Researcher: The target is bacterial phosphoribosyl-AMP cyclohydrolase: MTLDPQIAARLKRNADGLVTAVVQERGSKDVLMVAWMDDAALARTLETREATYYSRSRGQQWVKGETSGHTQYVHSVRLDCDGDTVLLTVDQVGGACHTGDHSCFDADVLLHPQD

The starting antibody Fv, with heavy (H:) and light (L:) chains each numbered sequentially, is: VH: EVQLQESGPSLVKPSQTLSLTCSVTGDSITDGNWSWIRKFPGNKLEYMGYIDDKGKAEYHPSLKSRISITRDTSKNQYYLQLNSVTTEDTATYYCARGQLEYWGQGTSVTVSS VL: DIVLTQSPATLSVTPGDSVSLSCRASQSVGHFFHWYQQKSHESPRLLIKYAEQLLSGIPSRFSGSGSGTDFTLSINSVETEDFGMYFCQQNRQLLPTFGGGTKLEIK

Predicted complex (target, then binder):
């Protein structure tokens, strides 16, 4: 899919042509995961509301949950003020992390919350 | 294009184990979610369970005690076993991929003495 | 489990009529809701995903609406090829459930 030129002009991509995607759960606002998007992944996400990311290790797009059923329906997409990060607000089926956890940030706590 | 084909016996006696095979072409069963669904007489659909890309299976709670879904990646096949069948397990059994966008043609299974 | 209740159970119409099929969920499924058609001797066919998104190749006379718990499939000017069973399905949970179906039949 081709990204809307007006949106494409606002993106600040890294050296690999990617922007950061921060993914939060609708309602709770929990941060579920962080991923990369190229222009085609962002275009597909905007058009279909199926959260689509770019895998650096595989060099290709992937639709979240296509292989596991842990899908993400995209409620909204917002661009940060300098254009290098998008925020996806999603409805998440099952856990968002490949470990099965609700959030990828459940994996390892480096500093525990204060009471 | 992904194609799925069910195979197995059309008649099974009560108390026996129903065993079905889904043969997949056009995609690897290590890519995606692979499901078993059945349609009862009277046109009711029941989602039975799936096997994921890592080979881990999940089952509908009503079947959990007697169902098993497994795979053989070298044959690109996955399997349904349903133990201790009764006449109420008479149905058309389908295999399906992912978010149920691709279905096999279905195989009719009658449970009868 | 999320129970999906379809109504009516049977809908008898003449080609050219416009119809609506209802599906209600026992709890919110958001937009994780889909419609399937099944004609005699065929496998189910996905018509509409995420409540309102028509799949490629599905005629534009089909449309879907709703979110949360109440969903509608509409067929504007039914054609003879449209007769058959219609099922709703939710996948808000990893283990989906189906509605009981609506039979669309010729009057």
């Amino acid at each position: 899919m081709t990204l809307d030129p007006q949106i494409a002009a606002r993106l600040k991509r890294n050296a690999d042509g990617l922007v950061t995607a921060v993914v939060q759960e609708r309602g709770s606002k929990d941060v579920l995961m962080v991923a990369w998007m190229d222009d085609a992944a962002l275009a597909r996400t905007l058009e279909t509301r199926e959260a689509t990311y770019y895998s650096r290790s595989r060099g290709q797009q992937w639709v979240k949950g296509e292989t596991s059923g842990h899908t993400q329906y995209v409620h909204s997409v917002r661009l940060d003020c300098d254009g290098d990060t998008v925020l996806l607000t999603v409805d998440q089926v099952g856990g968002a992390c490949h470990t099965g956890d609700h959030s990828c940030f459940d994996a390892d706590v480096l500093l525990h919350p204060q009471d | 294009e992904v194609q799925l084909q069910e195979s197995g016996p059309s008649l099974v006696k009560p108390s026996q184990t129903l065993s079905l095979t889904c043969s997949v072409t056009g995609d690897s069963i290590t890519d995606g979610n692979w499901s078993w669904i059945r349609k009862f007489p009277g046109n009711k659909l029941e989602y039975m369970g799936y096997i994921d890309d890592k080979g881990k299976a999940e089952y509908h709670p009503s079947l959990k005690s007697r169902i098993s879904i497994t795979r053989d990646t070298s044959k690109n096949q996955y399997y349904l076993q349903l133990n201790s069948v009764t006449t109420e397990d008479t149905a058309t059994y389908y295999c399906a991929r992912g978010q149920l966008e691709y279905w096999g043609q279905g195989t009719s299974v009658t449970v009868s003495s | 489990d999320i129970v999906l209740t379809q109504s009516p159970a049977t809908l008898s119409v003449t080609p050219g009529d416009s119809v609506s099929l209802s599906c209600r969920a026992s709890q919110s499924v958001g937009h994780f809701f889909h419609w399937y058609q099944q004609k005699s001797h065929e496998s189910p066919r996905l018509l509409i995903k995420y409540a309102e998104q028509l799949l490629s190749g599905i005629p534009s006379r089909f449309s879907g609406s709703g979110s949360g718990t109440d969903f509608t499939l509409s067929i504007n000017s039914v054609e003879t090829e449209d007769f058959g069973m219609y099922f709703c399905q939710q996948n808000r949970q990893l283990l989906p459930t189906f509605g009981g179906g609506t039979k669309l039949e010729i009057k």

Modeller: Every structure and outcome here is a computed prediction, not a laboratory measurement.

Researcher: What does H:G32T, in CDR-H1, do?

Modeller: It is predicted to impair binding. Glycine only grazes target Thr67, whereas threonine hydrogen-bonds to the backbone of target Glu66. Meanwhile, H:Lys54 loses its bond to the backbone of target His98, a trade that does not clearly explain the decline. The starting design remains the parent sequence.

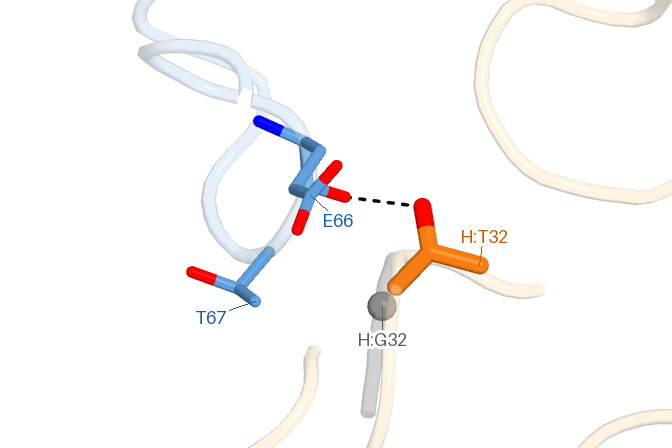
H:G32T beside target Glu66 and Thr67, with the old side chain gray, the new one orange and target residues blue. Throughout, dashed lines are the polar contacts of just the one model drawn; the discussion ignores those that don't recur across predictions.

Researcher: How about H:D53M/H:Q99T/L:Y50N, in CDR-H2, CDR-H3 and CDR-L2?

Modeller: Predicted affinity decreases, so the variant is dropped. H:Asp53 hydrogen-bonds to and rests against target Thr67, while methionine finds no lasting partner. H:Thr99 engages target Glu66, and L:Asn50 exchanges tyrosine's packing against target Glu50 for a hydrogen bond. The lost contacts may outweigh the new ones.

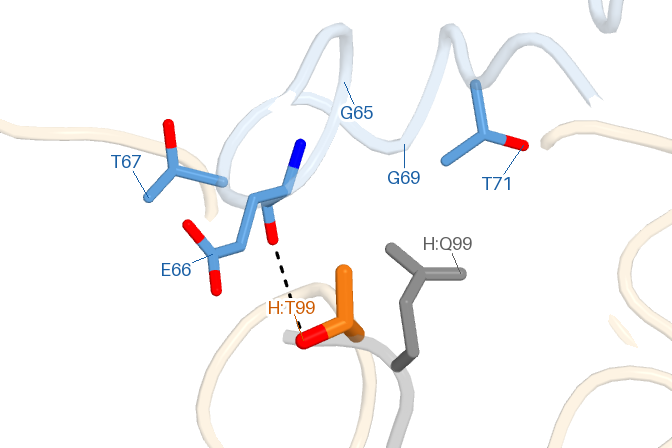
H:Q99T with target Gly65, Glu66, Thr67, Gly69 and Thr71.

Researcher: And L:N91S, in CDR-L3?

Modeller: Predicted affinity is essentially unchanged. Both small polar residues merely brush target Val93, and packing shifts only a little elsewhere. The parent sequence stays.

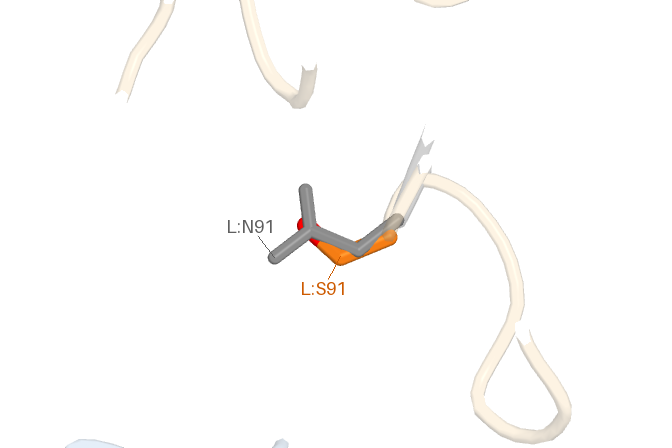
L:N91S, with no target residue near enough to draw.

Researcher: What happens with H:D53S/L:H31K/L:Y50L?

Modeller: This is a far poorer predicted binder and is discarded. In the parent sequence, H:Asp53 bonds to target Thr67, while the rings of L:His31, in CDR-L1, and L:Tyr50 lie against target Tyr73. Removing both rings may be costly, but the variant cannot be placed reliably, so its contacts are unknown.

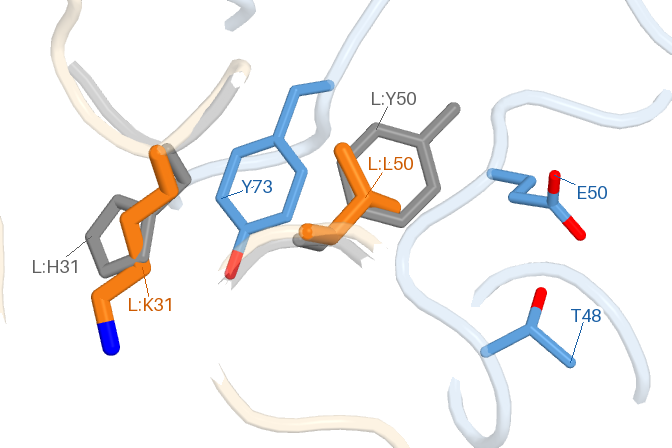
L:Y50L and L:H31K overlaid on the parent sequence's pose, near target Thr48, Glu50 and Tyr73.

Researcher: What about H:N33S/H:Y50D/L:Y50F?

Modeller: Predicted affinity decreases sharply, and the parent sequence stands. H:Asn33, in CDR-H1, originally bonds to the backbone of target Ser68, a residue that H:Tyr50, in CDR-H2, grazes. L:Tyr50 lies against target Glu50 and Tyr73. No dependable binding arrangement emerges for the variant, and no single replacement can be blamed.

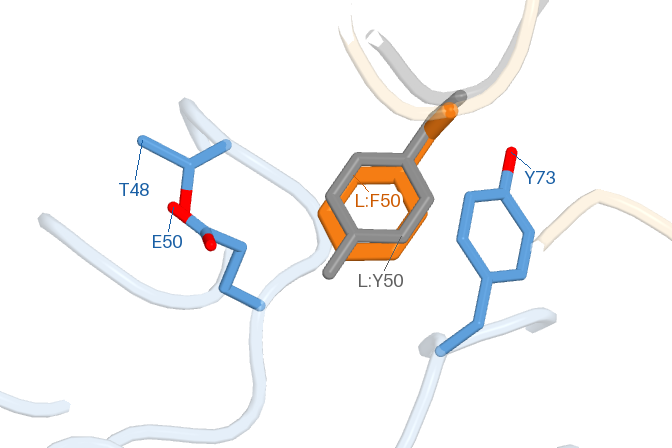
L:Y50F with target Thr48, Glu50 and Tyr73.

Researcher: How does L:G30S, in CDR-L1, fare?

Modeller: It is predicted to improve binding and joins the parent sequence. Glycine has no stable target contact, but the serine hydroxyl hydrogen-bonds to target Asp91, plausibly helping by pairing a small donor with a carboxylate. Elsewhere, H:Arg97 gains a salt bridge to target Glu66 and H:Asp53 a backbone bond to target Thr67, although H:Lys54 releases target His98.

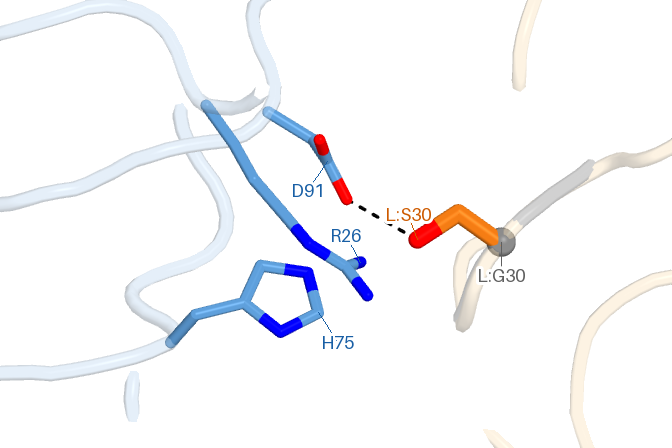
L:G30S with target Arg26, His75 and Asp91.

Researcher: What comes of H:I29V/H:D53Y/H:K56G, in CDR-H1 and CDR-H2?

Modeller: The variant is inferior by the score and is not kept. H:Tyr53 leans on target Ser68 in place of aspartate's hydrogen bonds to target Thr67, and the H:Arg97 salt bridge disappears. Those polar losses may explain it. The other two positions make no lasting contact before or after, though they could affect loop shape.

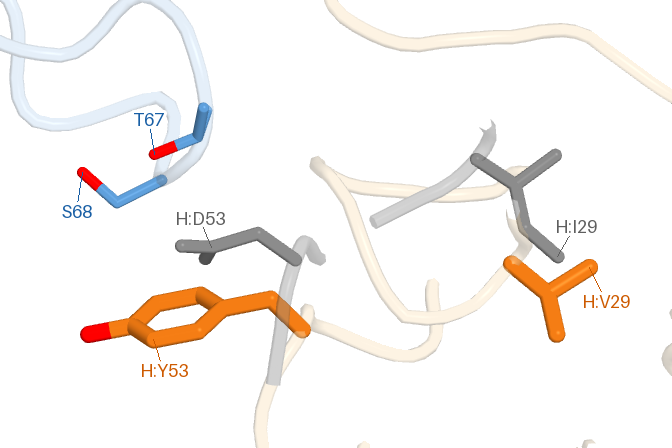
H:D53Y and H:I29V with target Thr67 and Ser68.

Researcher: And H:D31P/L:Y50T/L:R92S?

Modeller: It is predicted to impair binding greatly, so the parent sequence holds. L:Thr50 still meets target Tyr73 but loses target Glu50. L:Ser92, in CDR-L3, lacks arginine's bond to the backbone of target Gln92, so both new side chains may be too short. H:Pro31 loses a faint touch on target Thr67, and H:Asn33 takes over from H:Asp53 in holding that loop.

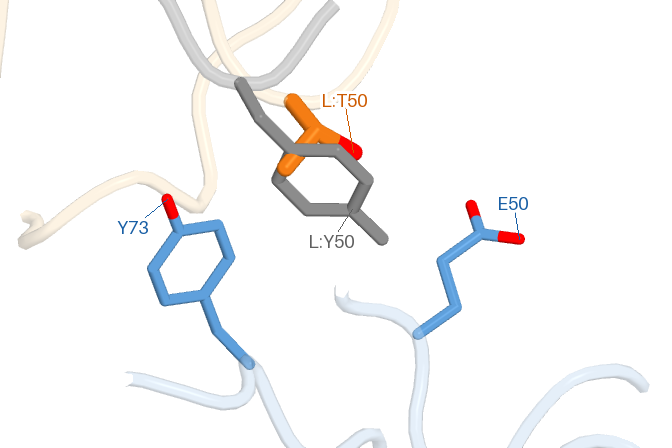
L:Y50T with target Glu50 and Tyr73.

Researcher: What does H:G32A/H:Q99V/L:Q53N do?

Modeller: Predicted affinity increases, and this becomes the parent sequence. H:Ala32 sits against target Thr67, while H:Val99 packs against target Glu66 and pairs with it backbone to backbone; the old residues only skimmed this loop. H:Asn33 engages target Thr67 and Ser68 as H:Asp53 lets go. In CDR-L2, L:Asn53 keeps glutamine's bond to the backbone of target Thr48, adds packing there and bonds to target Glu50. Compact side chains may allow a closer fit, but the credit belongs to the set.

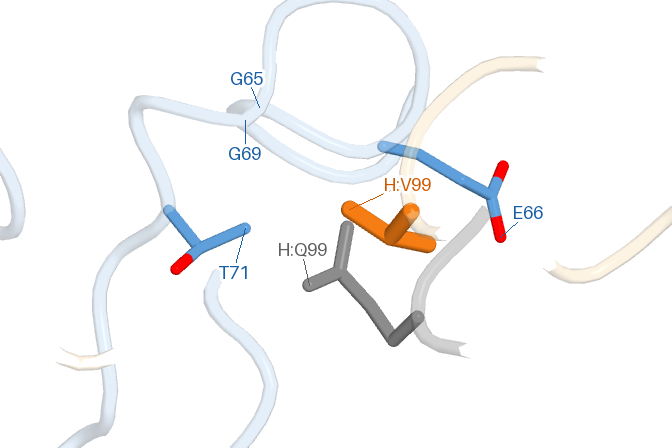
H:Q99V with target Gly65, Glu66, Gly69 and Thr71.

Researcher: How about L:H31W?

Modeller: It is a poorer predicted binder, so histidine stays. Either ring lies against target Tyr73, and the contacts do not explain the difference.

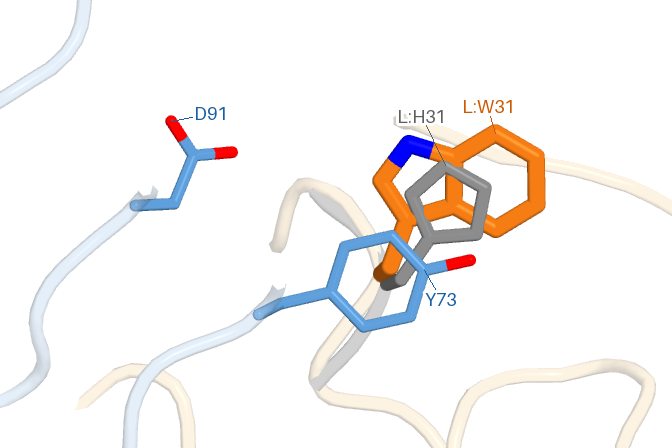
L:H31W with target Tyr73 and Asp91.

Researcher: What happens with H:D31Q/L:N91S/L:P96Y?

Modeller: The variant is superior by the score, and all three replacements carry forward. In CDR-H1, H:Gln31 bonds through its own backbone to target Thr67, which aspartate hardly reached. In CDR-L3, L:Ser91 still brushes target Val93, and L:Tyr96 newly grazes target Gly69. The added bond may help, as may removing a negative charge near the loop bearing target Glu66, but neither effect is isolated.

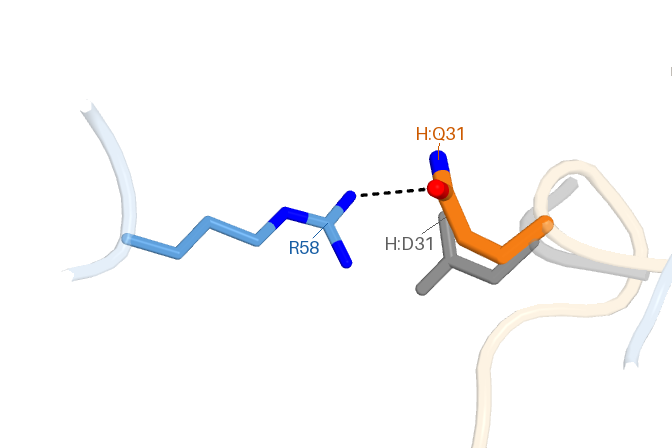
H:D31Q with target Arg58.

Researcher: And L:L94I, in CDR-L3?

Modeller: It is about level by the score, and leucine is retained. Isoleucine keeps the packing against target Gly69 and His70 but loses Val93, suggesting some tolerance for aliphatic side chains of this size.

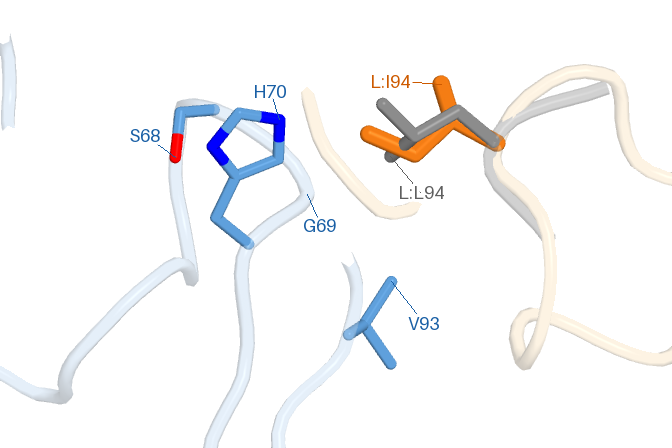
L:L94I with target Ser68, Gly69, His70 and Val93.

Researcher: How does H:V99S/L:S91P/L:L94P compare?

Modeller: Predicted affinity decreases steeply, and nothing carries forward. H:Ser99 bonds to the backbone of target Glu66 but lacks valine's packing. L:Pro94 gives up leucine's contacts with target Gly69, His70 and Val93, while L:Pro91 stays marginal. H:Glu101 also comes close to the like-charged target Glu66. Lost nonpolar contact and repulsion could both contribute.

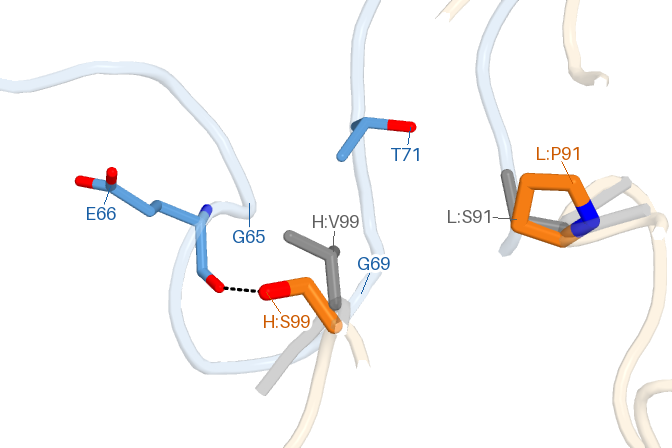
H:V99S and L:S91P with target Gly65, Glu66, Gly69 and Thr71.

Researcher: What about H:G98L/H:V99T/L:Y50W?

Modeller: It is far inferior by the score and is set aside. L:Trp50 adds a bond to target Glu50 and contact with target Thr71, and H:Leu98 reaches target Ser68. However, H:Thr99 loses valine's backbone pairing with target Glu66, and H:Gln31 its bond to target Thr67. The H:Lys54 bond to target His98, present again in the parent sequence, also goes. Added bulk may displace the heavy-chain loops.

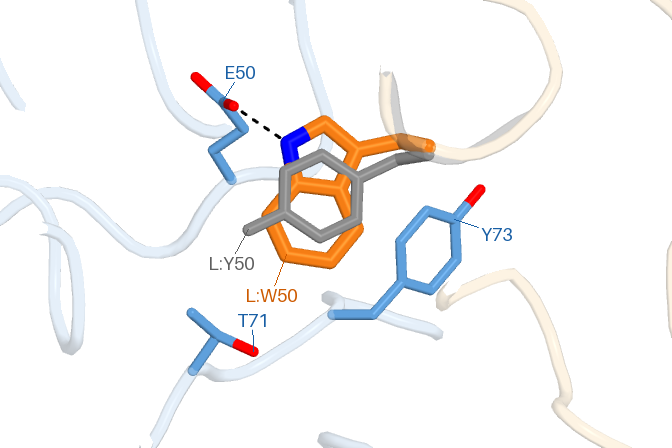
L:Y50W with target Glu50, Thr71 and Tyr73.

Researcher: What comes of H:K54N/L:K49Y/L:L94W?

Modeller: This is a much poorer predicted binder, leaving the parent sequence unchanged. It replaces framework residue L:Lys49, which forms a salt bridge with target Glu50 despite lying near the positive target Arg44. It also replaces H:Lys54, the partner of target His98, and enlarges the side chain facing target His70 and Val93. Any of these could matter, but the variant's placement is too uncertain to show new contacts.

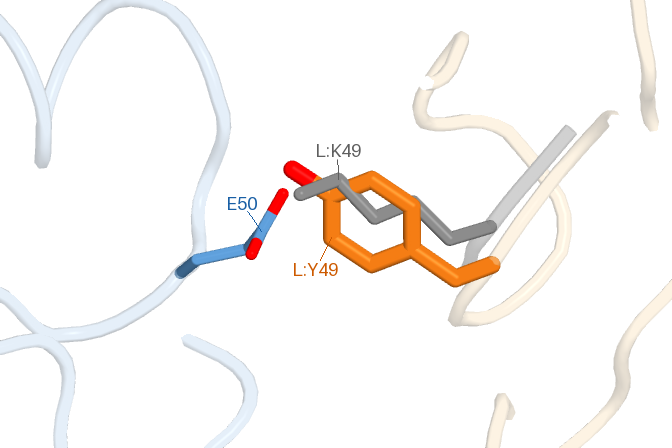
L:K49Y overlaid on the parent sequence's pose, near target Glu50.

Researcher: What does L:Y50G do?

Modeller: It is predicted to impair binding and is not adopted. Glycine loses the ring's contacts with target Glu50 and Tyr73, and L:Asn53 no longer bonds to that glutamate. New links from L:His31 to target Tyr73 and from L:Lys49 to target Glu66 apparently fail to compensate.

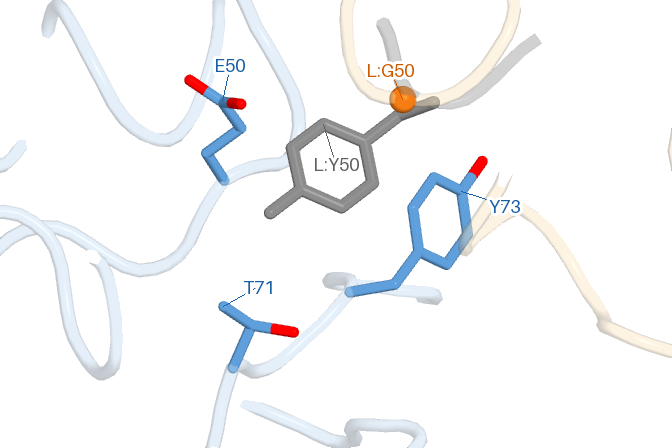
L:Y50G with target Glu50, Thr71 and Tyr73.

Researcher: And L:Y50F?

Modeller: Predicted affinity is about the same, so tyrosine stays. Phenylalanine preserves the packing against target Glu50 and Tyr73 and adds Thr71. The ring therefore seems to matter more than the hydroxyl, and the earlier decline with H:N33S/H:Y50D/L:Y50F probably involves the heavy-chain replacements.

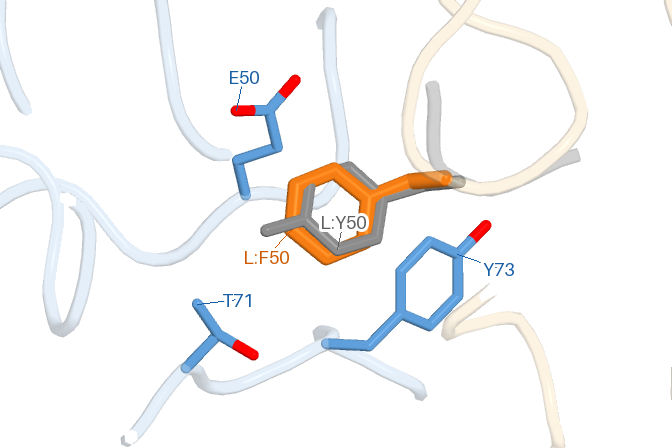
L:Y50F with target Glu50, Thr71 and Tyr73.

Researcher: Which design is best overall?

Modeller: The one carrying H:D31Q/H:G32A/H:Q99V/L:G30S/L:Q53N/L:N91S/L:P96Y. It is a far better predicted binder than the start, with a confidently modelled interface. Its sequence is: VH: EVQLQESGPSLVKPSQTLSLTCSVTGDSITQANWSWIRKFPGNKLEYMGYIDDKGKAEYHPSLKSRISITRDTSKNQYYLQLNSVTTEDTATYYCARGVLEYWGQGTSVTVSS VL: DIVLTQSPATLSVTPGDSVSLSCRASQSVSHFFHWYQQKSHESPRLLIKYAENLLSGIPSRFSGSGSGTDFTLSINSVETEDFGMYFCQQSRQLLYTFGGGTKLEIK

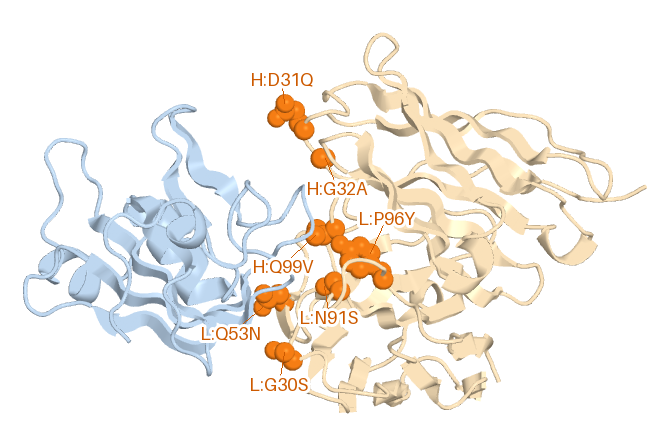
The final complex, with the target pale blue, the binder pale orange and side chains that differ from the start as orange spheres.

Researcher: What does this target want from a binder?

Modeller: The predictions favor a heavy chain that follows the target's Glu66 to Ser68 loop closely, with backbone hydrogen bonds from H:Gln31, H:Asn33 and H:Val99 and compact nonpolar packing from H:Ala32 and H:Val99. That evidence comes mostly from grouped replacements.

On the light chain, they favor a small donor, L:Ser30, for target Asp91, and rings around target Tyr73: L:His31, L:Phe32 and either L:Tyr50 or L:Phe50. Target Glu50 is met by the positive L:Lys49 and polar L:Asn53, while target Gly69 and His70 suit an aliphatic L:Leu94 or L:Ile94.

They disfavor H:G32T, L:H31W and L:Y50G individually. Combinations that strip the packing of L:Leu94 or disrupt the backbone pairing with target Glu66 also lower predicted affinity, even where new contacts appear elsewhere.